The starting design is a 115-residue nanobody (VHH) directed at a Fic family protein from Faecalibacterium, or possibly at one domain of it. All structures and effects on binding described here come from computation, and none has been measured. Residues are numbered sequentially along each chain, not by an antibody scheme.

Target sequence: MEPAEPSCDGAQTDLLSYCTVPRIRQEIAAFLGIKTASYAIRQYVLPLVETSKLKMTIPDRPGSPRQTYYKARVFGQSKITACQSYWTGRLFA

Starting nanobody: QVQLQESGGGLVQAGGSLRLSCAASGSISSIYGMTWYRQAPGKQREWVATMDDDGDTWYASSVEGRFTLSRDNAKNTVYLQMNSLKPEDTAVYYCNLEDLYHDYWGQGTQVTVSS

Predicted starting complex, target first:
Amino acid sequence: MEPAEPSCDGAQTDLLSYCTVPRIRQEIAAFLGIKTASYAIRQYVLPLVETSKLKMTIPDRPGSPRQTYYKARVFGQSKITACQSYWTGRLFA
Amino acid sequence: QVQLQESGGGLVQAGGSLRLSCAASGSISSIYGMTWYRQAPGKQREWVATMDDDGDTWYASSVEGRFTLSRDNAKNTVYLQMNSLKPEDTAVYYCNLEDLYHDYWGQGTQVTVSS
């Protein structure tokens, strides 16, 4: 089921779609409308890396400026329940 | 181009402290990371800690809790405060500045921790 919850804060589904191409921290922060890239990464990206929904291209140097984050292709055993209040996200995306 | 100058190394007793400095000069990109590596004789170079351009910090598990990065933006200088030093911390410490396209390295500073 596609997430359709407009009020689901954090934009997780839109972020995963945005990261189908590897994105640097500054791109992700801009996508989320967050000024501080490190905050955007720790608050929204690292939880998705921890749950294997996103991956790092340079996992052994997490602070590298060349680090990018990309959507994992494996859908595994997890069932992702759609957030009922999916925010429309950044309409500009 | 970026130039890096490390300082602050020396001889210290186990349990002691040192503060390393890495001063960066030149044309520094807005997107970068400043990293300390170390290399003991006969060993591979080891990542120690990184500070990104936002000031966020990352540490190797072997030093977490003992080493702390800080930065003086006015001086383009990163500091590595090394507390509770052990003989195993003995190494040449290298400062690296990595941007999207290039790596820049200092010449290294020797840290020797005596037992």

In the starting model, CDR2 lies against a helical face of the target, where the binder's Asp53 and Asp56 form salt bridges with target Arg25 and Arg42. The binder's Trp58 reaches from this face to a target loop running from Asp60 to Arg66. CDR3 meets that loop through Glu98, Asp103 and several backbone hydrogen bonds. Each variant is built on the best design so far, called the template, and compared with it. Mutations always refer to the binder.

The first variant combines Y32D, D56E, L100Y and D103M. In the template, Tyr32 grazes target Pro65, Asp56 pairs with target Arg42, and Leu100 and Asp103 hold target Arg66 by a backbone hydrogen bond and a salt bridge, respectively. Predicted affinity is far lower, and no reliable pose emerges. Disturbing both salt bridges may be costly, but the four effects cannot be separated.

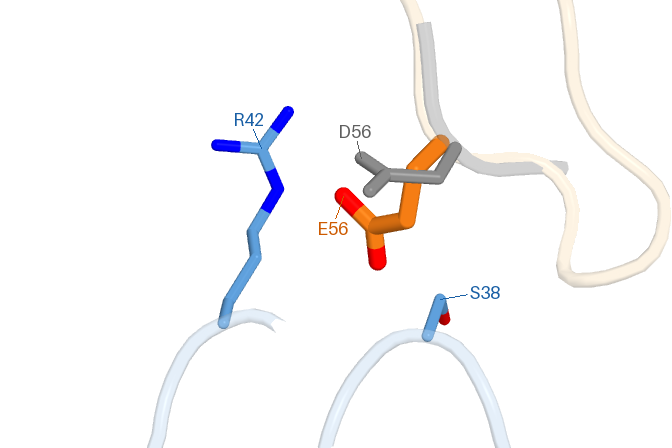
D56E near target Ser38 and Arg42, overlaid on the template's pose, with the old side chain gray, the new one orange and target residues blue. The close-ups each come from a single predicted structure, whose polar contacts are dashed; the text goes by what most predictions agree on, which may be fewer bonds.

W58Y and Y101T are tested together. Trp58 rests on target Arg42, Leu46, Pro62 and Gly63, while Tyr101 only brushes target Arg66. The modelled interaction gets much weaker, leaving no dependable placement. This template may need the broad indole at 58, although neither mutation is tested alone.

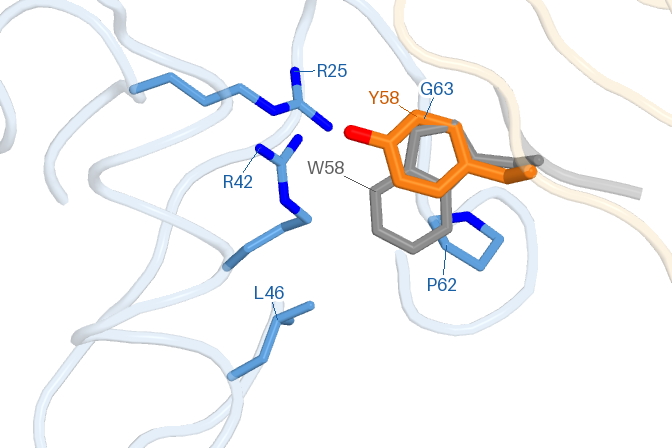
W58Y among target Arg42, Leu46, Pro62 and Gly63.

Another variant carries G33S, D52P, T57M and W58I. Gly33 lies at the fringe of target Pro65, Asp52 leans on target Arg25, the Thr57 backbone bonds to target Arg42, and Trp58 spans helix and loop. It comes out far behind in the prediction, without a settled pose. Proline could distort CDR2 and isoleucine covers less surface than tryptophan, so several causes are plausible.

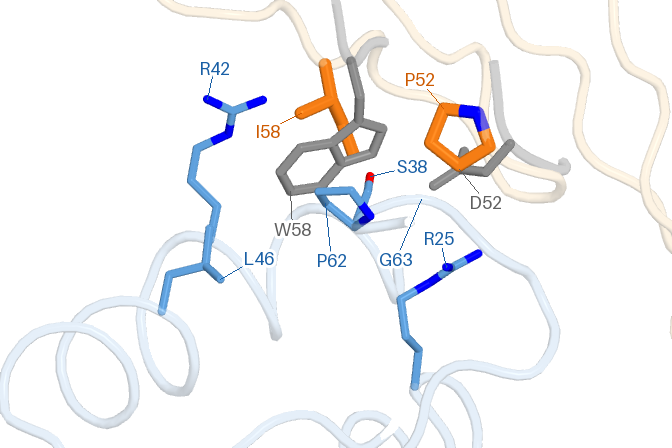
W58I and D52P with target Arg25, Arg42, Leu46 and Pro62.

I31N, T50S, D52W and Y101T come next. Ile31, Thr50 and Asp52 sit against target Gln26, Gly63 and Arg25, respectively, and Tyr101 is marginal. The modelled interface improves, and all four mutations enter the template. Trp52 now touches target Arg25, Gly63 and Pro65 and hydrogen-bonds to the Gly63 backbone. Ser50 stays on target Gly63, while Asn31 and Thr101 make little or no contact. Elsewhere, Trp58 gains target Ile41 and Asp103 pairs with target Arg61, but Asp53 and Asp54 lose polar contacts. The indole bridging helix and loop is a likely contributor, though this variant does not isolate it.

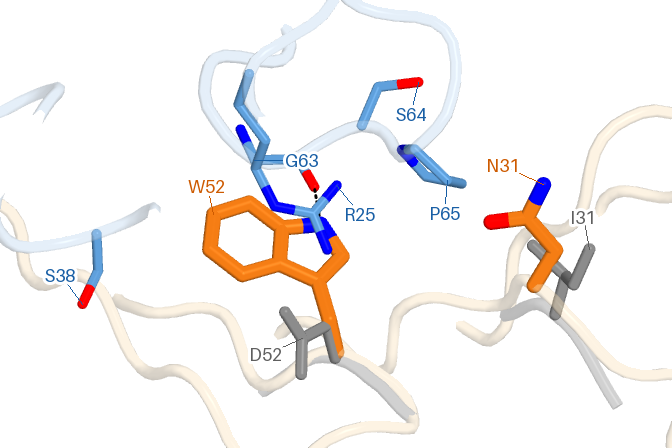
D52W and I31N near target Arg25, Gly63 and Pro65, with the old binder overlaid on the new pose.

W52D alone restores the original aspartate, removing the ring that lies across target Arg25, Gly63 and Pro65. Predicted affinity falls sharply, and the binder cannot be placed with confidence. This template evidently relies on Trp52, probably because aspartate is too short to reproduce its packing and lacks its hydrogen-bond donor.

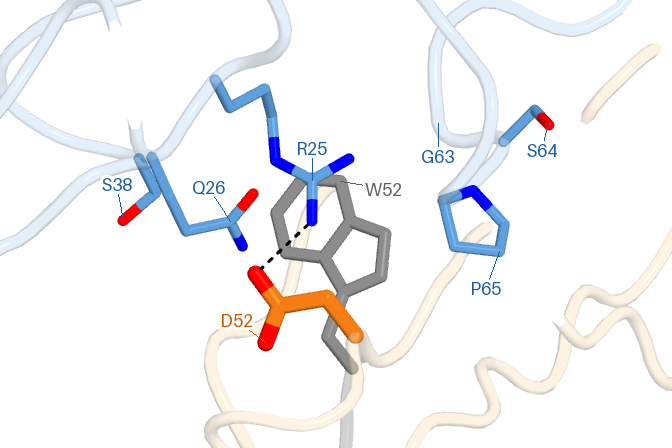
W52D beside target Arg25, Gly63 and Pro65.

E98W replaces a CDR3 glutamate that forms salt bridges with target Arg61 and Arg66, hydrogen-bonds to target Ser64 and lies against the surrounding loop. The variant is expected to be a much weaker binder and has no credible pose. A bulky neutral ring presumably cannot stand in for a carboxylate between two arginines.

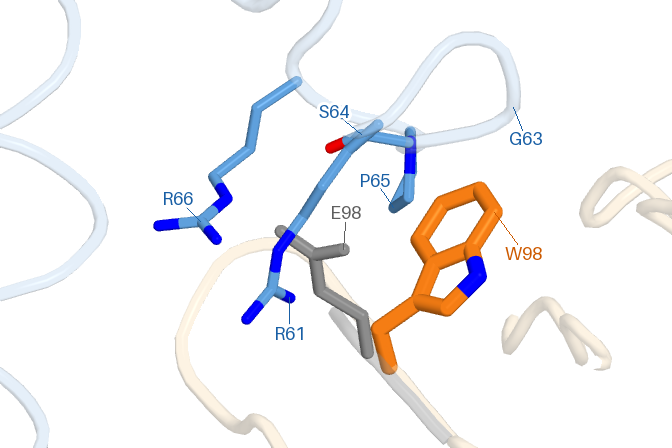
E98W overlaid on the template's pose, near target Arg61, Ser64 and Arg66.

T35Y is paired with T57H. Thr35 has no persistent contact, and Thr57 now bonds through its backbone to target Ser38. The modelled interface deteriorates severely, and no convincing pose is found. Neither old side chain has a clear role at the interface, so the contacts do not explain the result.

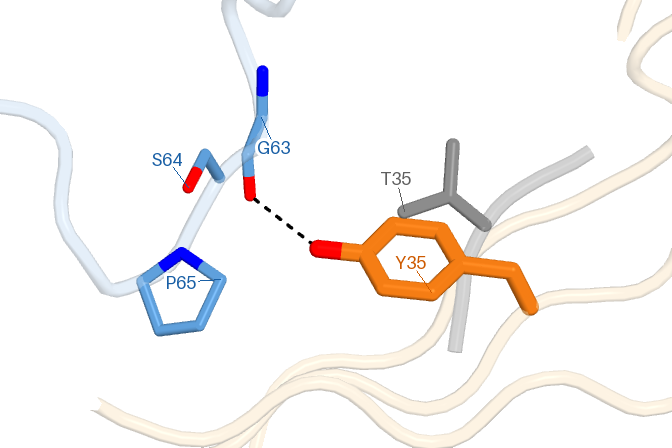
T35Y near target Gly63, Ser64 and Pro65.

S50Y enlarges the small residue that rests on target Gly63. The modelled interaction gets weaker. Tyr50 hydrogen-bonds to the Gly63 backbone, but Trp52 loses both its bond and its packing there, and Trp58 leaves target Pro62. New contacts with the helical face, including a salt bridge from Asp56 to target Arg42, do not compensate. The tyrosine seems to crowd its aromatic neighbours off the loop.

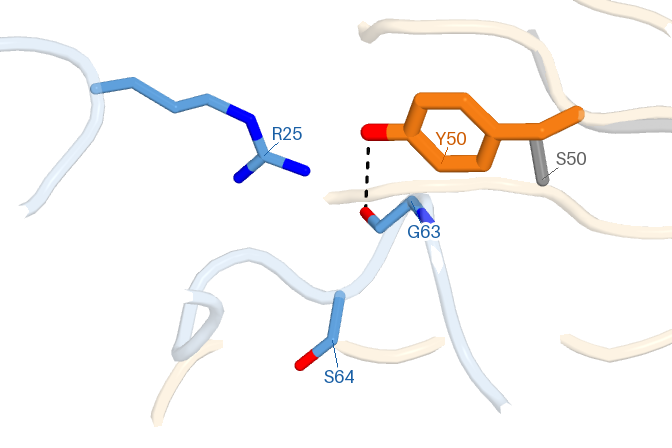
S50Y at target Gly63 and Ser64, with the old binder overlaid on the new pose.

N31R, T57D, D99Q and D103I are introduced together. Asn31 and Asp99 skim the target loop, Thr57 bonds to target Ser38, and Asp103 pairs with target Arg61. Predicted affinity is lower. Arg31 gains a hydrogen bond to the backbone of target Pro65, Asp57 keeps the backbone bond, and Gln99 remains peripheral. Ile103 merely lies against target Arg61, and its lost salt bridge may be part of the cost.

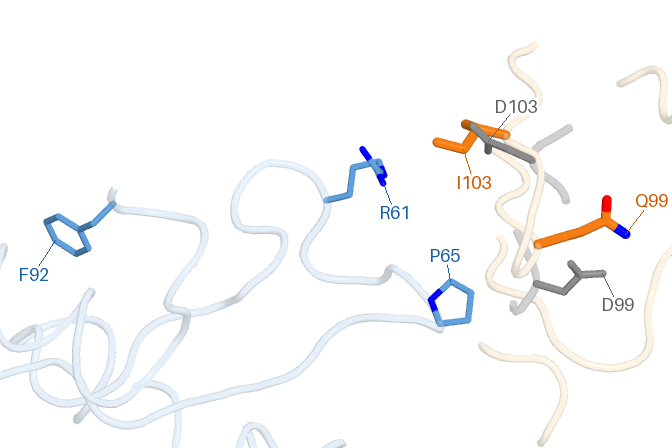
D103I and D99Q near target Arg61 and Pro65.

W52P exchanges the indole that contacts target Arg25, Gly63 and Pro65 for proline. The variant trails far behind in the prediction and yields no trustworthy pose. Like aspartate, proline probably lacks the reach and the donor needed here, and it may also strain CDR2.

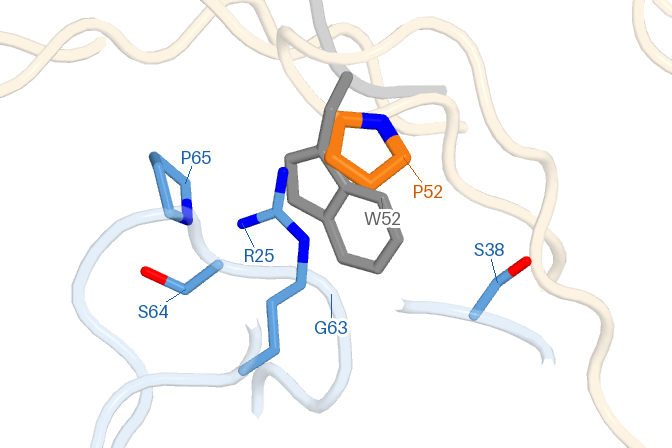
W52P overlaid on the template's pose, beside target Arg25, Gly63 and Pro65.

D56Y and W58Y alter two CDR2 positions. Asp56 bonds to the backbone of target Ala37 and touches target Ser38, while Trp58 covers target Ile41, Leu46, Pro62 and Gly63. The modelled interaction gets far weaker. Tyr56 lies on target Ser38 and Arg42 without the hydrogen bond, and Tyr58 retains only target Leu46. Either loss could account for the decline.

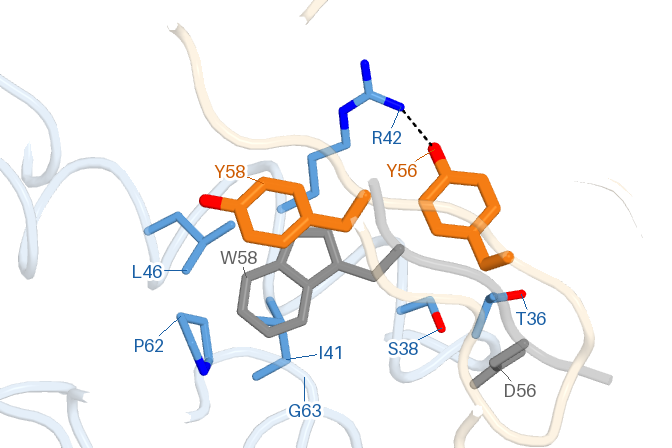
W58Y and D56Y with target Ser38, Arg42, Leu46 and Pro62.

L100D changes a CDR3 leucine that only grazes target Pro65 and Arg66. The variant comes out ahead in the prediction and becomes the template. Asp100 makes only a glancing contact with target Arg66, and Glu98 loses its packing on that residue, so the contacts offer no explanation. Replacing a largely unengaged hydrophobic group with a negative charge may suit this arginine-rich loop.

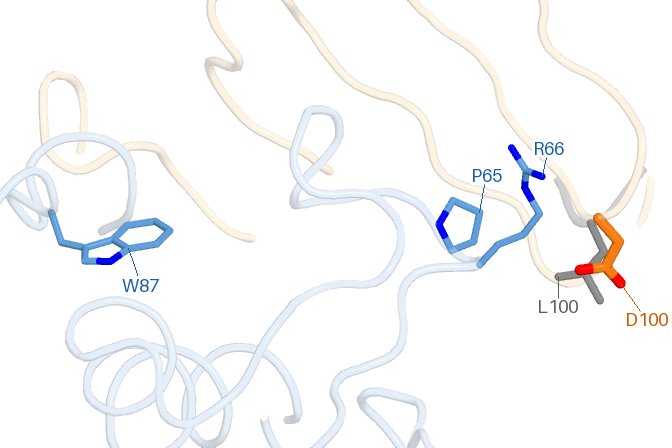
L100D near target Pro65 and Arg66.

N31L and N96T modify two asparagines at the rim, Asn31 near target Gln26 and Pro65, and Asn96 near target Arg61. Predicted affinity drops steeply, with no well-defined pose. Such faint contacts do not account for the drop, which might instead reflect a change in the binder's loop conformations.

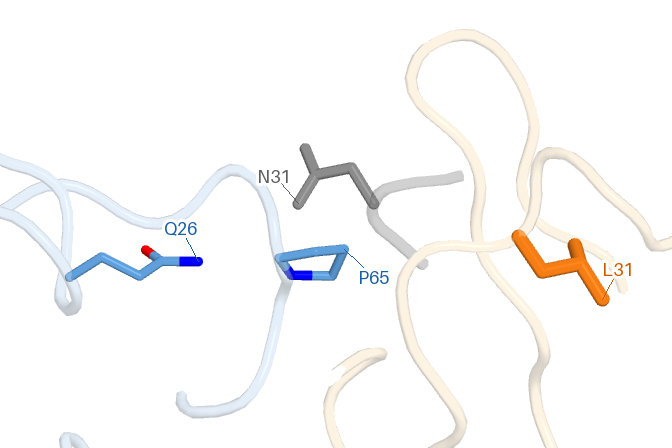
N31L overlaid on the template's pose, near target Gln26 and Pro65.

S50T is combined with W58Y. Ser50 sits on target Gly63, and Trp58 contacts target Ile41, Leu46, Pro62 and Gly63, as well as Phe92 and Ala93 at the end of the target chain. The modelled interaction gets stronger, and both mutations are carried forward. Thr50 stays on target Gly63, and Tyr58 nestles against target Ser38, Ile41, Leu46 and Pro62. Trp47 gains target Gly63, and Trp52 gains target Ser38. W58Y appeared in two earlier variants that fell behind, so its value probably depends on its neighbours, here Thr50, Trp52 and Asp56 together.

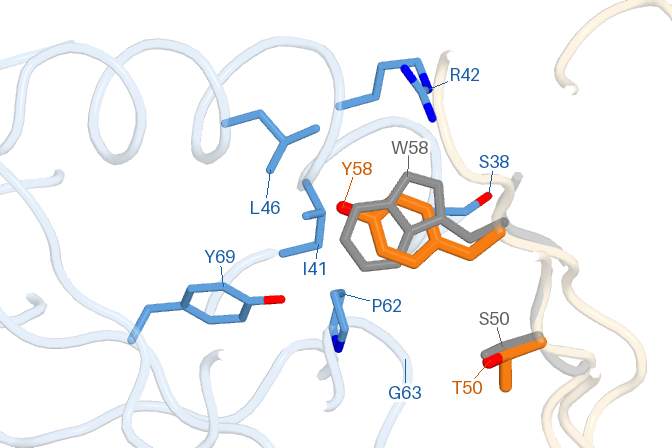
W58Y and S50T among target Ser38, Ile41, Leu46, Pro62 and Gly63.

N31L and D56Y are then made together. Asn31 is still peripheral, whereas Asp56 hydrogen-bonds to target Ser38 and to the backbone of target Ala37 and Ser38. The result is expected to be a far weaker binder. The pose shifts, Leu31 finds no lasting contact, and Tyr56 lies on target Ser38 and Arg42 with none of those bonds. Trp52 also leaves target Pro65. Both variants containing D56Y thus lose hydrogen bonds at this helix, which suggests that packing is a poor substitute.

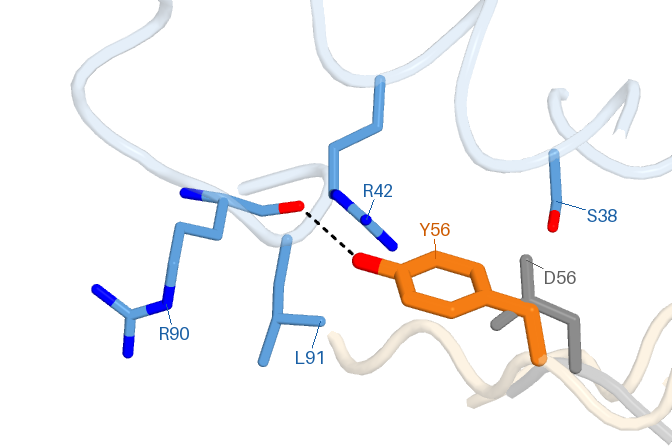
D56Y near target Ser38 and Arg42, with the old binder overlaid on the new pose.

N31G removes the side chain that brushes target Gln26 and Pro65. Predicted affinity is essentially unchanged, and the template keeps Asn31. Gly31 still grazes target Pro65, so the asparagine side chain appears to contribute little.

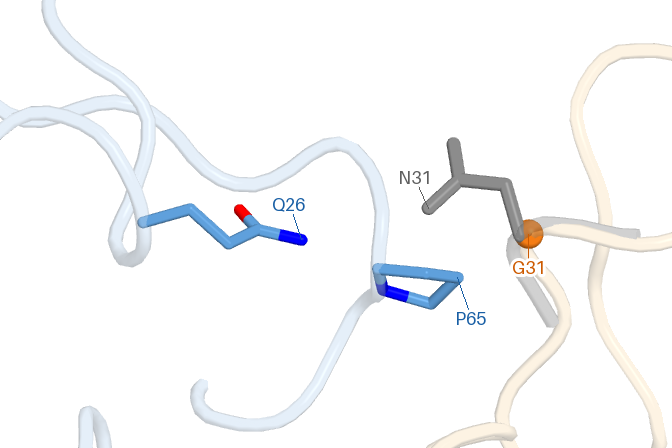
N31G beside target Gln26 and Pro65.

T50Y, D56S, T57D and D103Y affect Thr50 on target Gly63, Asp56 and Thr57 at target Ala37 and Ser38, and the salt bridge from Asp103 to target Arg61. The modelled interface deteriorates greatly. In a shifted pose, Tyr50 lies on target Pro62 and Gly63, Ser56 bonds to target Ser38 but not to the backbone, and Asp57 pairs with target Arg42. Tyr103 hardly reaches the target. Crowding at 50 and the loss of two well-placed carboxylates may together outweigh the new salt bridge.

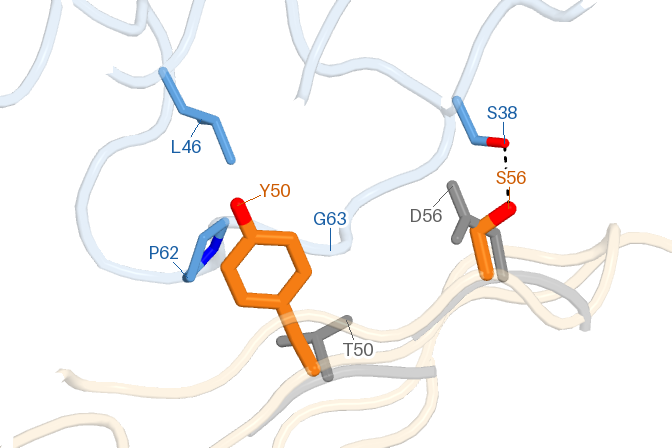
D56S and T50Y near target Ser38, Pro62 and Gly63, with the old binder overlaid on the new pose.

The best design overall is the template established by S50T and W58Y. It differs from the start by I31N, D52W, W58Y, L100D and Y101T, position 50 having returned to threonine. Its predicted affinity is far higher than that of the starting design, and its interface is modelled with confidence.

Final nanobody: QVQLQESGGGLVQAGGSLRLSCAASGSISSNYGMTWYRQAPGKQREWVATMWDDGDTYYASSVEGRFTLSRDNAKNTVYLQMNSLKPEDTAVYYCNLEDDTHDYWGQGTQVTVSS

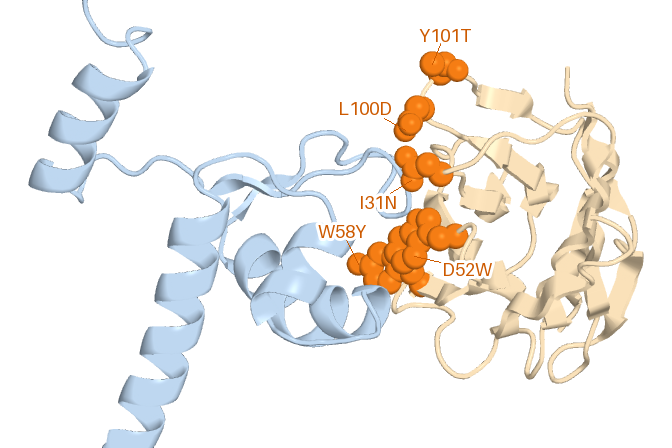
The final complex, with the target pale blue, the binder pale orange and side chains that differ from the start shown as orange spheres.

For this target, the predictions favor an aromatic centre flanked by acidic side chains. Trp52 spans target Arg25, Ser38, Gly63 and Pro65, and Tyr58 covers target Ile41, Leu46 and Pro62, provided its neighbours suit it. Framework Trp47 and a small threonine or serine at 50 complete the packing on the target loop. On one flank, Asp56 bonds to target Ala37 and Ser38, while framework Glu64 and the Tyr59 backbone hold target Arg42. On the other, Glu98 pairs with target Arg61 and Arg66, Asp103 also engages Arg61, and aspartate is preferred to leucine at 100.

Single mutations argue against aspartate or proline at 52, tyrosine at 50 and tryptophan at 98. The predictions also discourage replacing Asp56 or Asp103, although that evidence comes only from combined mutations.